# Side-chain replacements in a nanobody directed at an ABM domain-containing protein

The target was an ABM domain-containing protein from Rhodobacterales, of which the sequence used may represent a single domain.

Target sequence: MSDAMHGNLFAINIRPECRQAFLDASIFEAQSVVSEELGVFQFQVMVDAADPNRFYFYEVFRDEAAVQAHRDTSAFKNWWDSIQPMLESEIEIIANMRTVFPSAKGFEIQKPGLLQW

Starting nanobody (VHH): EVQLVESGGGVVQPGGSLRLSCAASGSISSIDFLAWYRQAPGKQRELVALITSRFPGMSADSVKGRFTISRVNAKDTVYLQMNSLRPEDTALYYCYMLRVRGKPAAEYWGQGTLVTVSS

Predicted complex (target, then binder):
Amino acid sequence: MSDAMHGNLFAINIRPECRQAFLDASIFEAQSVVSEELGVFQFQVMVDAADPNRFYFYEVFRDEAAVQAHRDTSAFKNWWDSIQPMLESEIEIIANMRTVFPSAKGFEIQKPGLLQW
Amino acid sequence: EVQLVESGGGVVQPGGSLRLSCAASGSISSIDFLAWYRQAPGKQRELVALITSRFPGMSADSVKGRFTISRVNAKDTVYLQMNSLRPEDTALYYCYMLRVRGKPAAEYWGQGTLVTVSS
Repeated sequence: MSDAMHGNLFAINIRPECRQAFLDASIFEAQSVVSEELGVFQFQVMVDAADPNRFYFYEVFRDEAAVQAHRDTSAFKNWWDSIQPMLESEIEIIANMRTVFPSAKGFEIQKPGLLQW
Repeated sequence: EVQLVESGGGVVQPGGSLRLSCAASGSISSIDFLAWYRQAPGKQRELVALITSRFPGMSADSVKGRFTISRVNAKDTVYLQMNSLRPEDTALYYCYMLRVRGKPAAEYWGQGTLVTVSS
């Protein structure tokens, strides 16, 4: 597992009246993560197909140090502070995972041209 | 009910600066989420900058390094300092505040102030 990366999956249930503010803040955070954090390989914000107030965060980090670096950013701390009063329930840790495929080397070439639909 | 009044918009040349103000009719010390949004013609509204009580403000990537949000609780006012303005910054700018603590949660929007960047 020396080549395995760290995957995290969280679910967040949001008070209905806060849905749009949560979405906007989370996209803002995601854009900062993608542009600023070299140790983040995937950062996806998704909404549950049936429940418009349930969101999933799927994240892939190079290693544990990258996870800690993410949590130490001003962007993460600001986002974390902003969303706490918006929560309908405690954040659910669904899984902490290790990648099996692709390998770290294969990650960057898995689907080049994905945006060429 | 809190009312928000924006000011400071106008016409400015590329490279210029403007400072937007959002004056609240009541205390903003209990507001959890303070933000500026903008909407250009034919485009969706987008978050420009966000500030909370515990952390310094942050700006969207598209305006990072050029726009700075700030708050002065004693004046019940939120500001957006806009520097190095570009034609693509032309939009109607809205102040937004959300109080989520307590019941019910309350959203407050300003009416907007127009910023036009043109030569």

The site was largely helical, comprising target residues from Glu17 to Glu36 and from Ser74 to Met86, with Arg15 in a loop. The starting nanobody met it with all three CDRs and part of its framework. Every structure and outcome below was computed, and none rests on a binding measurement. Numbering is sequential along each chain. All replacements were made in the nanobody, each design being derived from and compared with the best so far, termed the template.

1. T52S altered a CDR2 threonine that hydrogen-bonded to target Asn78 and Asp81 and lay against target Ser82. The design was superior by the score and became the template. Ser52 kept both bonds, added a backbone hydrogen bond to Asn78 and packed on Asp81. Removing the methyl group probably let the residue settle closer to the helix while preserving its hydroxyl.

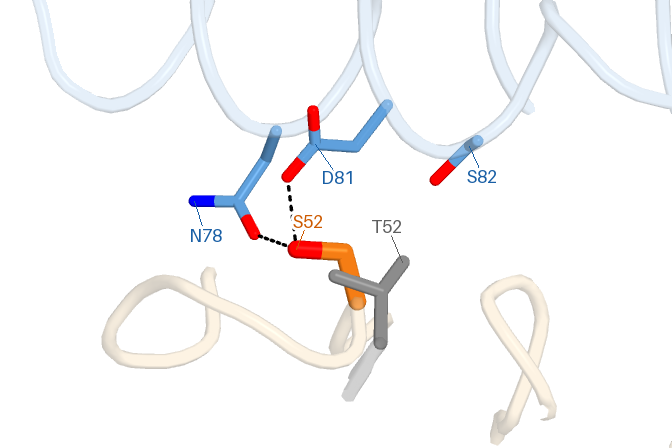
T52S beside target Asn78, Asp81 and Ser82, with the old side chain gray, the new one orange and target residues blue. These views use one predicted model apiece and draw its polar contacts as dashes; the discussion ignores those that don't recur across predictions.

2. R54W replaced the CDR2 arginine that formed a salt bridge with target Asp81. Predicted affinity was essentially unchanged, and the template stood. In a shifted pose, Trp54 covered target Asp81, Ser82 and Pro85, while nanobody Ser52 lost hydrogen bonds to target Asn78 and Asp81. The added packing may have offset the polar losses.

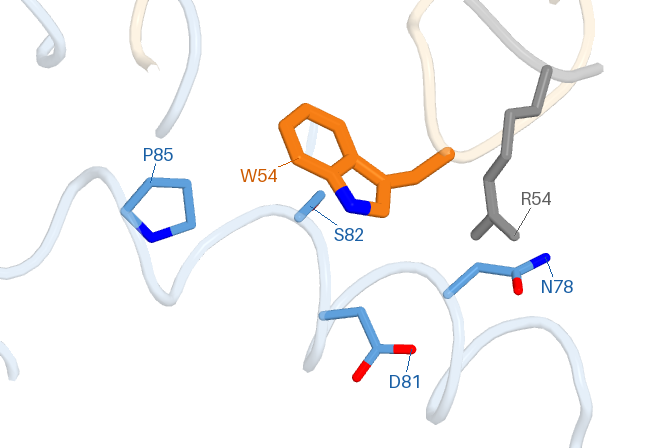
R54W with target Asn78, Asp81, Ser82 and Pro85, the old binder laid onto the new pose.

3. S59F changed a CDR2 serine that only grazed target Phe28. This replacement was expected to reduce affinity greatly. No reliable pose emerged, so contacts could not explain the result, although the ring may have been too bulky for the position.

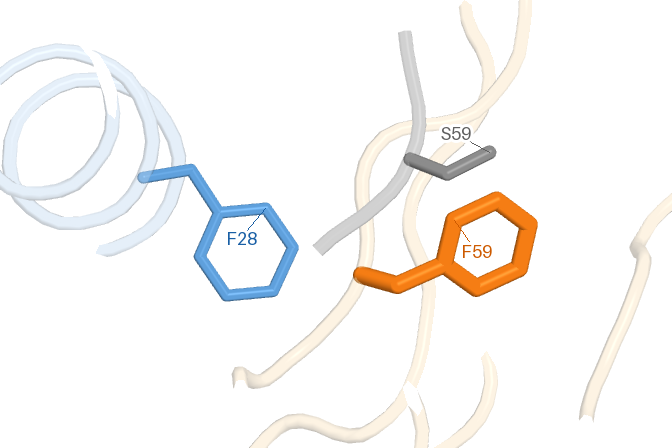
S59F near target Phe28.

4. L50F/G57A involved two CDR2 residues: Leu50 lightly touched target Ala25, Phe28 and Ser82, and Gly57 brushed target Asn78. By the score, the pair was far inferior. Phe50 packed on Ala25 and Phe28, Ala57 made no lasting contact, and nanobody Ser52 lost its hydrogen bond to target Asp81. Either a rigid ring or the loss of glycine's flexibility could have disturbed the loop.

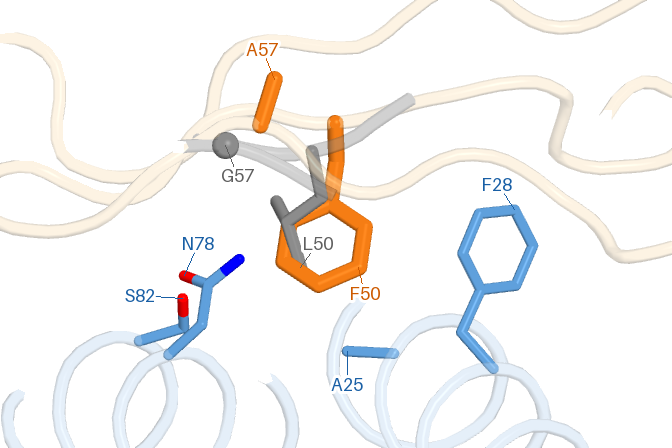
L50F/G57A with target Ala25, Phe28, Asn78 and Ser82.

5. L50M/M58N paired another replacement of the loosely engaged Leu50 with one at CDR2 Met58, which rested on target Phe28, Ser74, Ala75 and Asn78. The combination was expected to enhance affinity and was adopted as the template. Met50 packed on target Ala25, Phe28 and Asn78, while Asn58 retained most of its predecessor's packing and hydrogen-bonded to Ser74 and Asn78. A flexible chain plausibly suited the nonpolar patch, and an amide its polar edge, but their contributions were not separated.

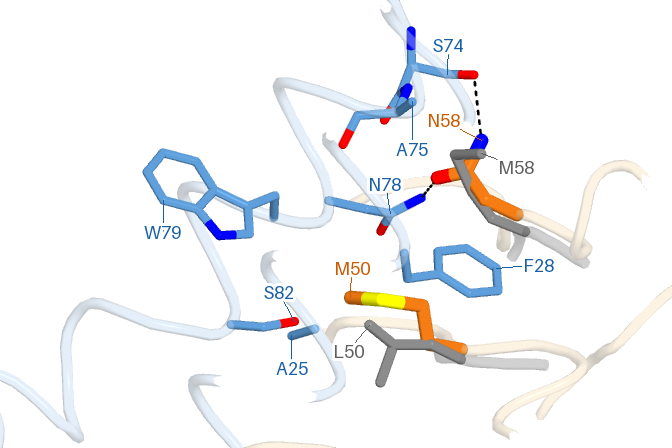
L50M/M58N among target Ala25, Phe28, Ser74, Ala75, Asn78, Trp79 and Ser82.

6. F33I/F55Y exchanged two phenylalanines, Phe33 of CDR1 on target Ala25 and Met86, and Phe55 of CDR2 on target Lys77 and Asp81. A large reduction in affinity was predicted. Ile33 touched target Ser82 and Met86 but not Ala25, whereas Tyr55 kept the old contacts and added target Asn78. Nanobody Asn58 also lost its bond to target Ser74. This design alone could not show which replacement was responsible.

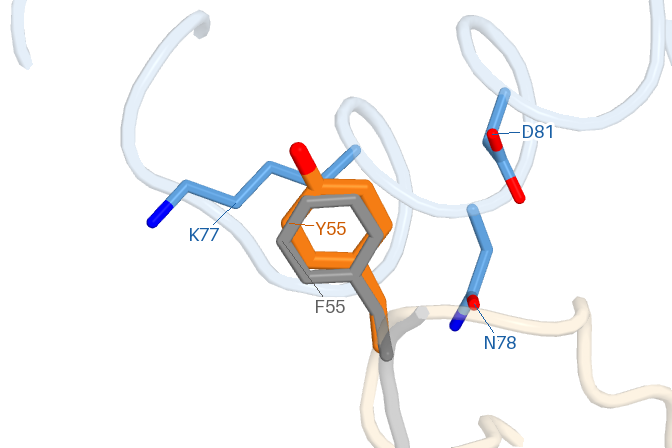
F55Y beside target Lys77, Asn78 and Asp81.

7. S52L/A105Y replaced Ser52, hydrogen-bonded to target Asn78 and Asp81, and CDR3 Ala105, which lay against target Glu17. The design proved far inferior by the score and could not be placed with confidence. Leucine lacks a hydroxyl and both new residues are larger, so lost bonding or crowding at either position was possible.

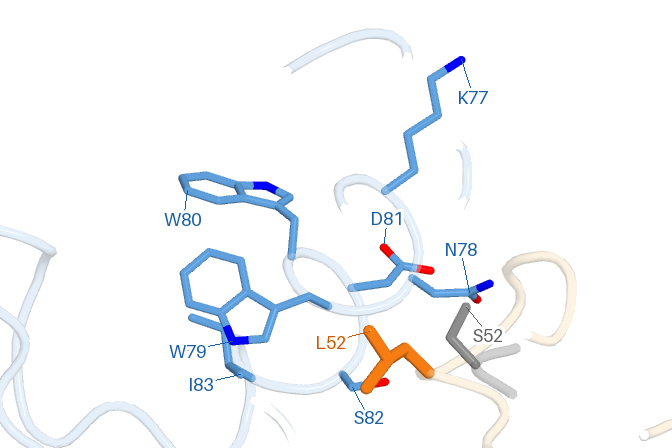
S52L laid onto the earlier design's pose, beside the target helix from Lys77 to Ile83.

8. K103S shortened a CDR3 lysine that had no persistent target contact. The score hardly distinguished the design from the template, which was retained. Ser103 just reached target Arg15, while nanobody Val100 lost its packing on that residue. The lysine side chain apparently contributed little.

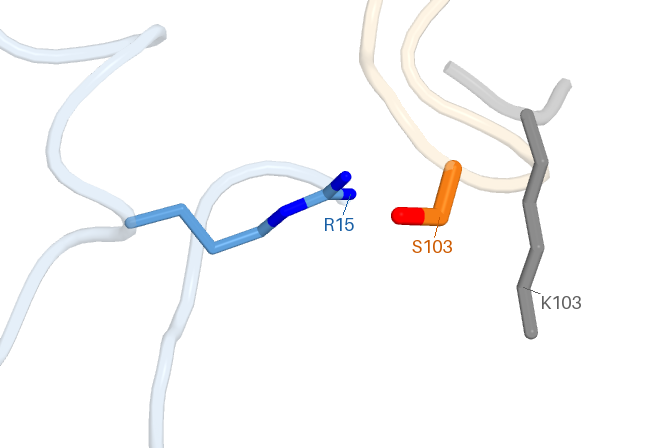
K103S near target Arg15.

9. S52T restored threonine where serine hydrogen-bonded to target Asn78 and Asp81. The reversal was expected to reduce affinity. Thr52 kept the Asp81 bond and packed on target Ser82 but no longer bonded to Asn78, and nanobody Asn58 lost contacts with target Ser74 and Ala75. As in the first design, the result suggested that an extra methyl group hindered the loop's approach.

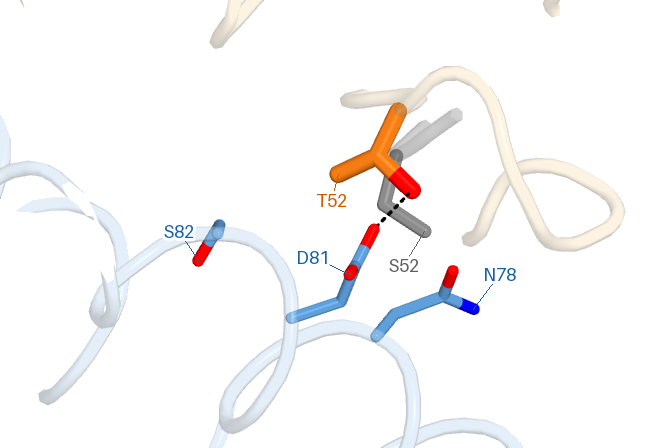
S52T with target Asn78, Asp81 and Ser82.

10. R54G removed the side chain that packed against target Asp81 and formed a salt bridge with it. The resulting design was inferior by the score. Gly54 offered only a backbone hydrogen bond to Asp81, and nanobody Asn58 lost its bonds to target Ser74 and Asn78. Since tryptophan had been tolerated, the position seemed to need a substantial side chain more than a positive charge, perhaps also to steady the loop.

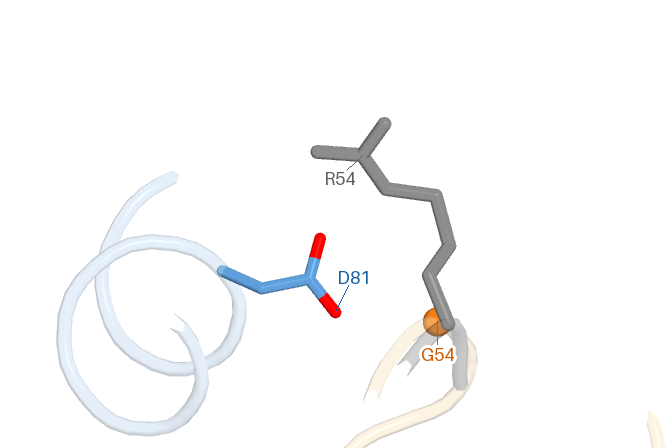
R54G beside target Asp81.

11. F33I, now made alone, replaced the ring resting on target Ala25 and Met86. Affinity was expected to fall sharply. Ile33 again exchanged Ala25 for target Ser82, and nanobody Asn58 lost its hold on target Asn78. This replacement was therefore sufficient to account for the outcome of F33I/F55Y, leaving the effect of tyrosine unknown. Isoleucine was probably too short to span the two helical segments.

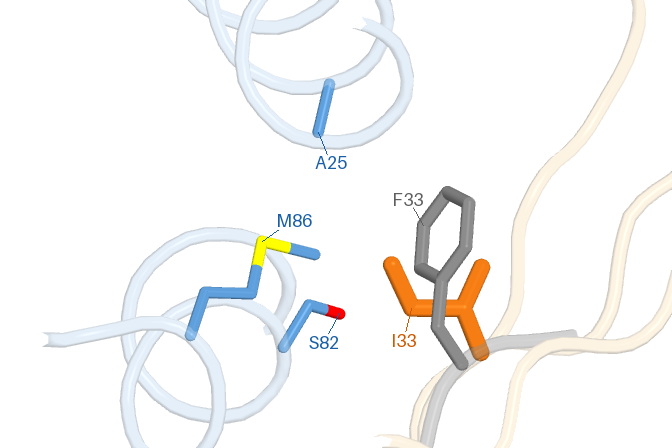
F33I with target Ala25, Ser82 and Met86.

12. S52Q introduced a longer polar residue in place of the serine bonded to target Asn78 and Asp81. The score placed it below the template. The pose shifted, Gln52 packed on target Ala25 and Ser82 without the former hydrogen bonds, and nanobody Phe33 left target Ala25 and Met86. Polarity alone seemed insufficient: every larger residue tried here was consistent with a confined space.

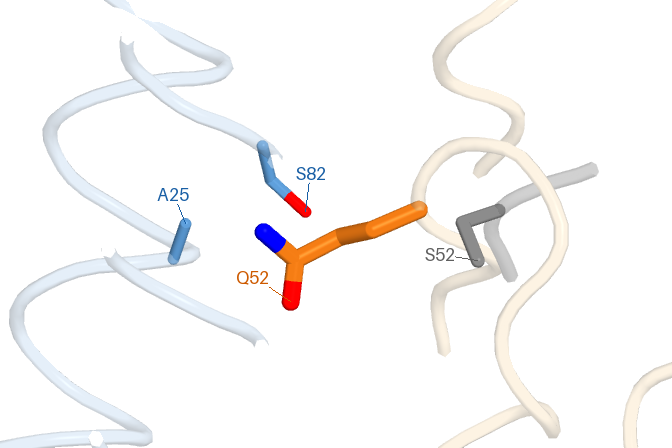
S52Q with target Ala25 and Ser82, the old binder laid onto the new pose.

13. E107S changed a CDR3 glutamate that made no steady contact with the target. Enhanced affinity was predicted, and the design became the template. Ser107 also lay clear of the target, so direct contacts did not explain the gain. Elsewhere, nanobody Leu98 gained packing on target Met86, while nanobody Val100 left target Arg15 and Cys18. Removing a negative charge near an acidic surface, or a readjustment of CDR3, may have helped.

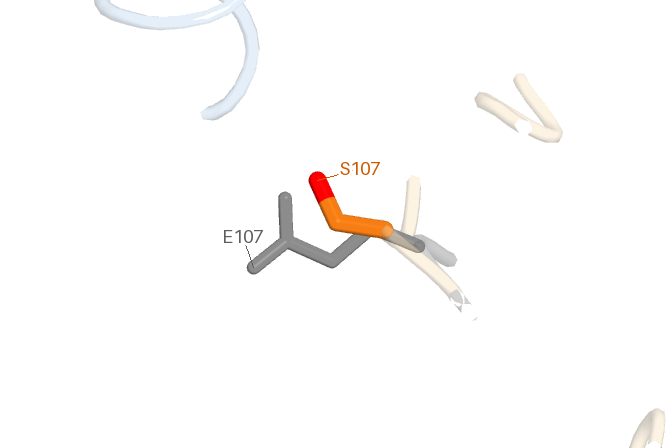
E107S, with no target residue close enough to be drawn.

14. K103Q/P104R altered adjacent CDR3 residues, Lys103 now grazing target Arg15 and Pro104 packing on target Glu17. This pair was superior by the score and was carried forward. Gln103 formed a backbone hydrogen bond to Arg15, Arg104 only skimmed Arg15 and Glu17, and nanobody Ala105 lost a backbone bond to Glu17. Releasing proline's constraint may have repositioned the loop, but neither replacement was tested alone.

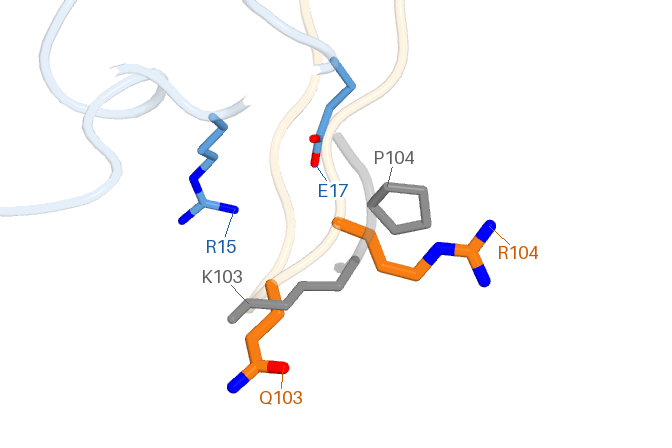
K103Q/P104R with target Arg15 and Glu17, the old binder laid onto the new pose.

15. F33P/V100L replaced Phe33, by then in contact with target Ala21, Ala25, Ser82 and Met86, and CDR3 Val100, which sat on target Pro85. Together they were expected to reduce affinity. Pro33 reached only Ser82 and Pro85, and Leu100 made glancing contact with target Arg15 and Pro85. The loss of reach at position 33 echoed F33I, although the leucine may also have contributed.

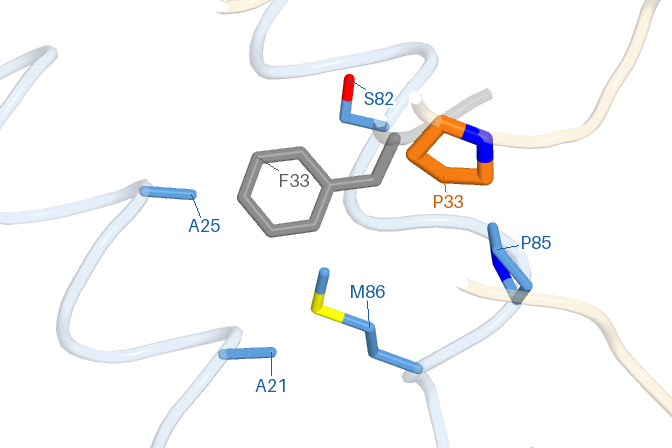
F33P among target Ala21, Ala25, Ser82, Pro85 and Met86.

16. N58L substituted a nonpolar residue of similar size for the asparagine that packed on target Phe28 and Ala75 and hydrogen-bonded to target Ser74 and Asn78. It was inferior by the score. Leu58 packed on Phe28, Ala75 and Asn78 but formed neither bond, and nanobody Ser52 lost a hydrogen bond to Asn78. The amide therefore appeared to matter beyond the space it filled.

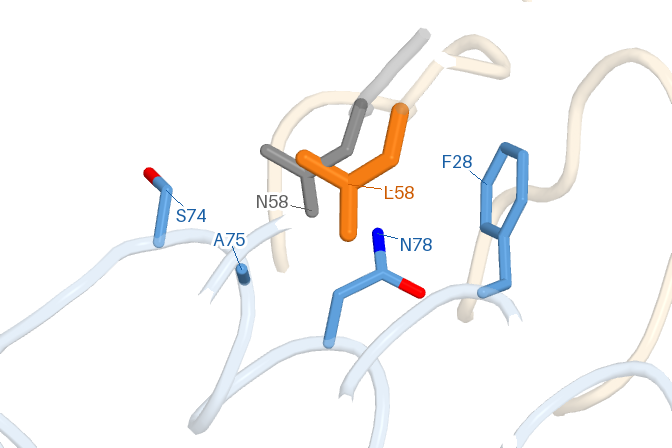
N58L with target Phe28, Ser74, Ala75 and Asn78.

The best design overall was the fourteenth, which carried L50M/T52S/M58N/K103Q/P104R/E107S. Its interface was modelled with confidence, and it was expected to enhance affinity greatly relative to the starting nanobody.

Final nanobody: EVQLVESGGGVVQPGGSLRLSCAASGSISSIDFLAWYRQAPGKQRELVAMISSRFPGNSADSVKGRFTISRVNAKDTVYLQMNSLRPEDTALYYCYMLRVRGQRAASYWGQGTLVTVSS

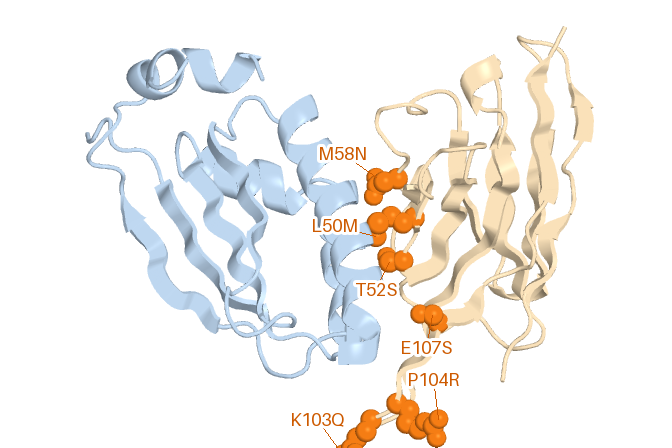
The final complex, with the target pale blue, the binder pale orange and the side chains that differ from the start as orange spheres.

The predictions favored a nonpolar core bordered by short hydrogen-bonding side chains. In the core, nanobody Phe33 spanned target Ala21, Ala25, Ser82 and Met86, and the flexible Met50, introduced together with Asn58, covered target Ala25 and Phe28. Along the border, CDR2 needed a small hydroxyl at position 52 for target Asn78 and Asp81, an amide at 58 for target Ser74 and Asn78, and a large side chain at 54 against Asp81. In CDR3, serine was preferred to glutamate at 107, and Gln103 with Arg104 was favored near target Arg15 and Glu17. Framework contacts, including Tyr37 with target Asp24 and Leu47 with target Phe28, were present in both the starting and final designs but were never varied.

The same predictions argued against shortening residue 33, enlarging 52, reducing 54 to glycine, making 58 nonpolar, placing phenylalanine at 59, or combining Phe50 with Ala57. Several unfavorable designs gained packing while losing CDR2 hydrogen bonds to target Ser74, Asn78 or Asp81, which suggested that new contacts were most useful when they left this network intact.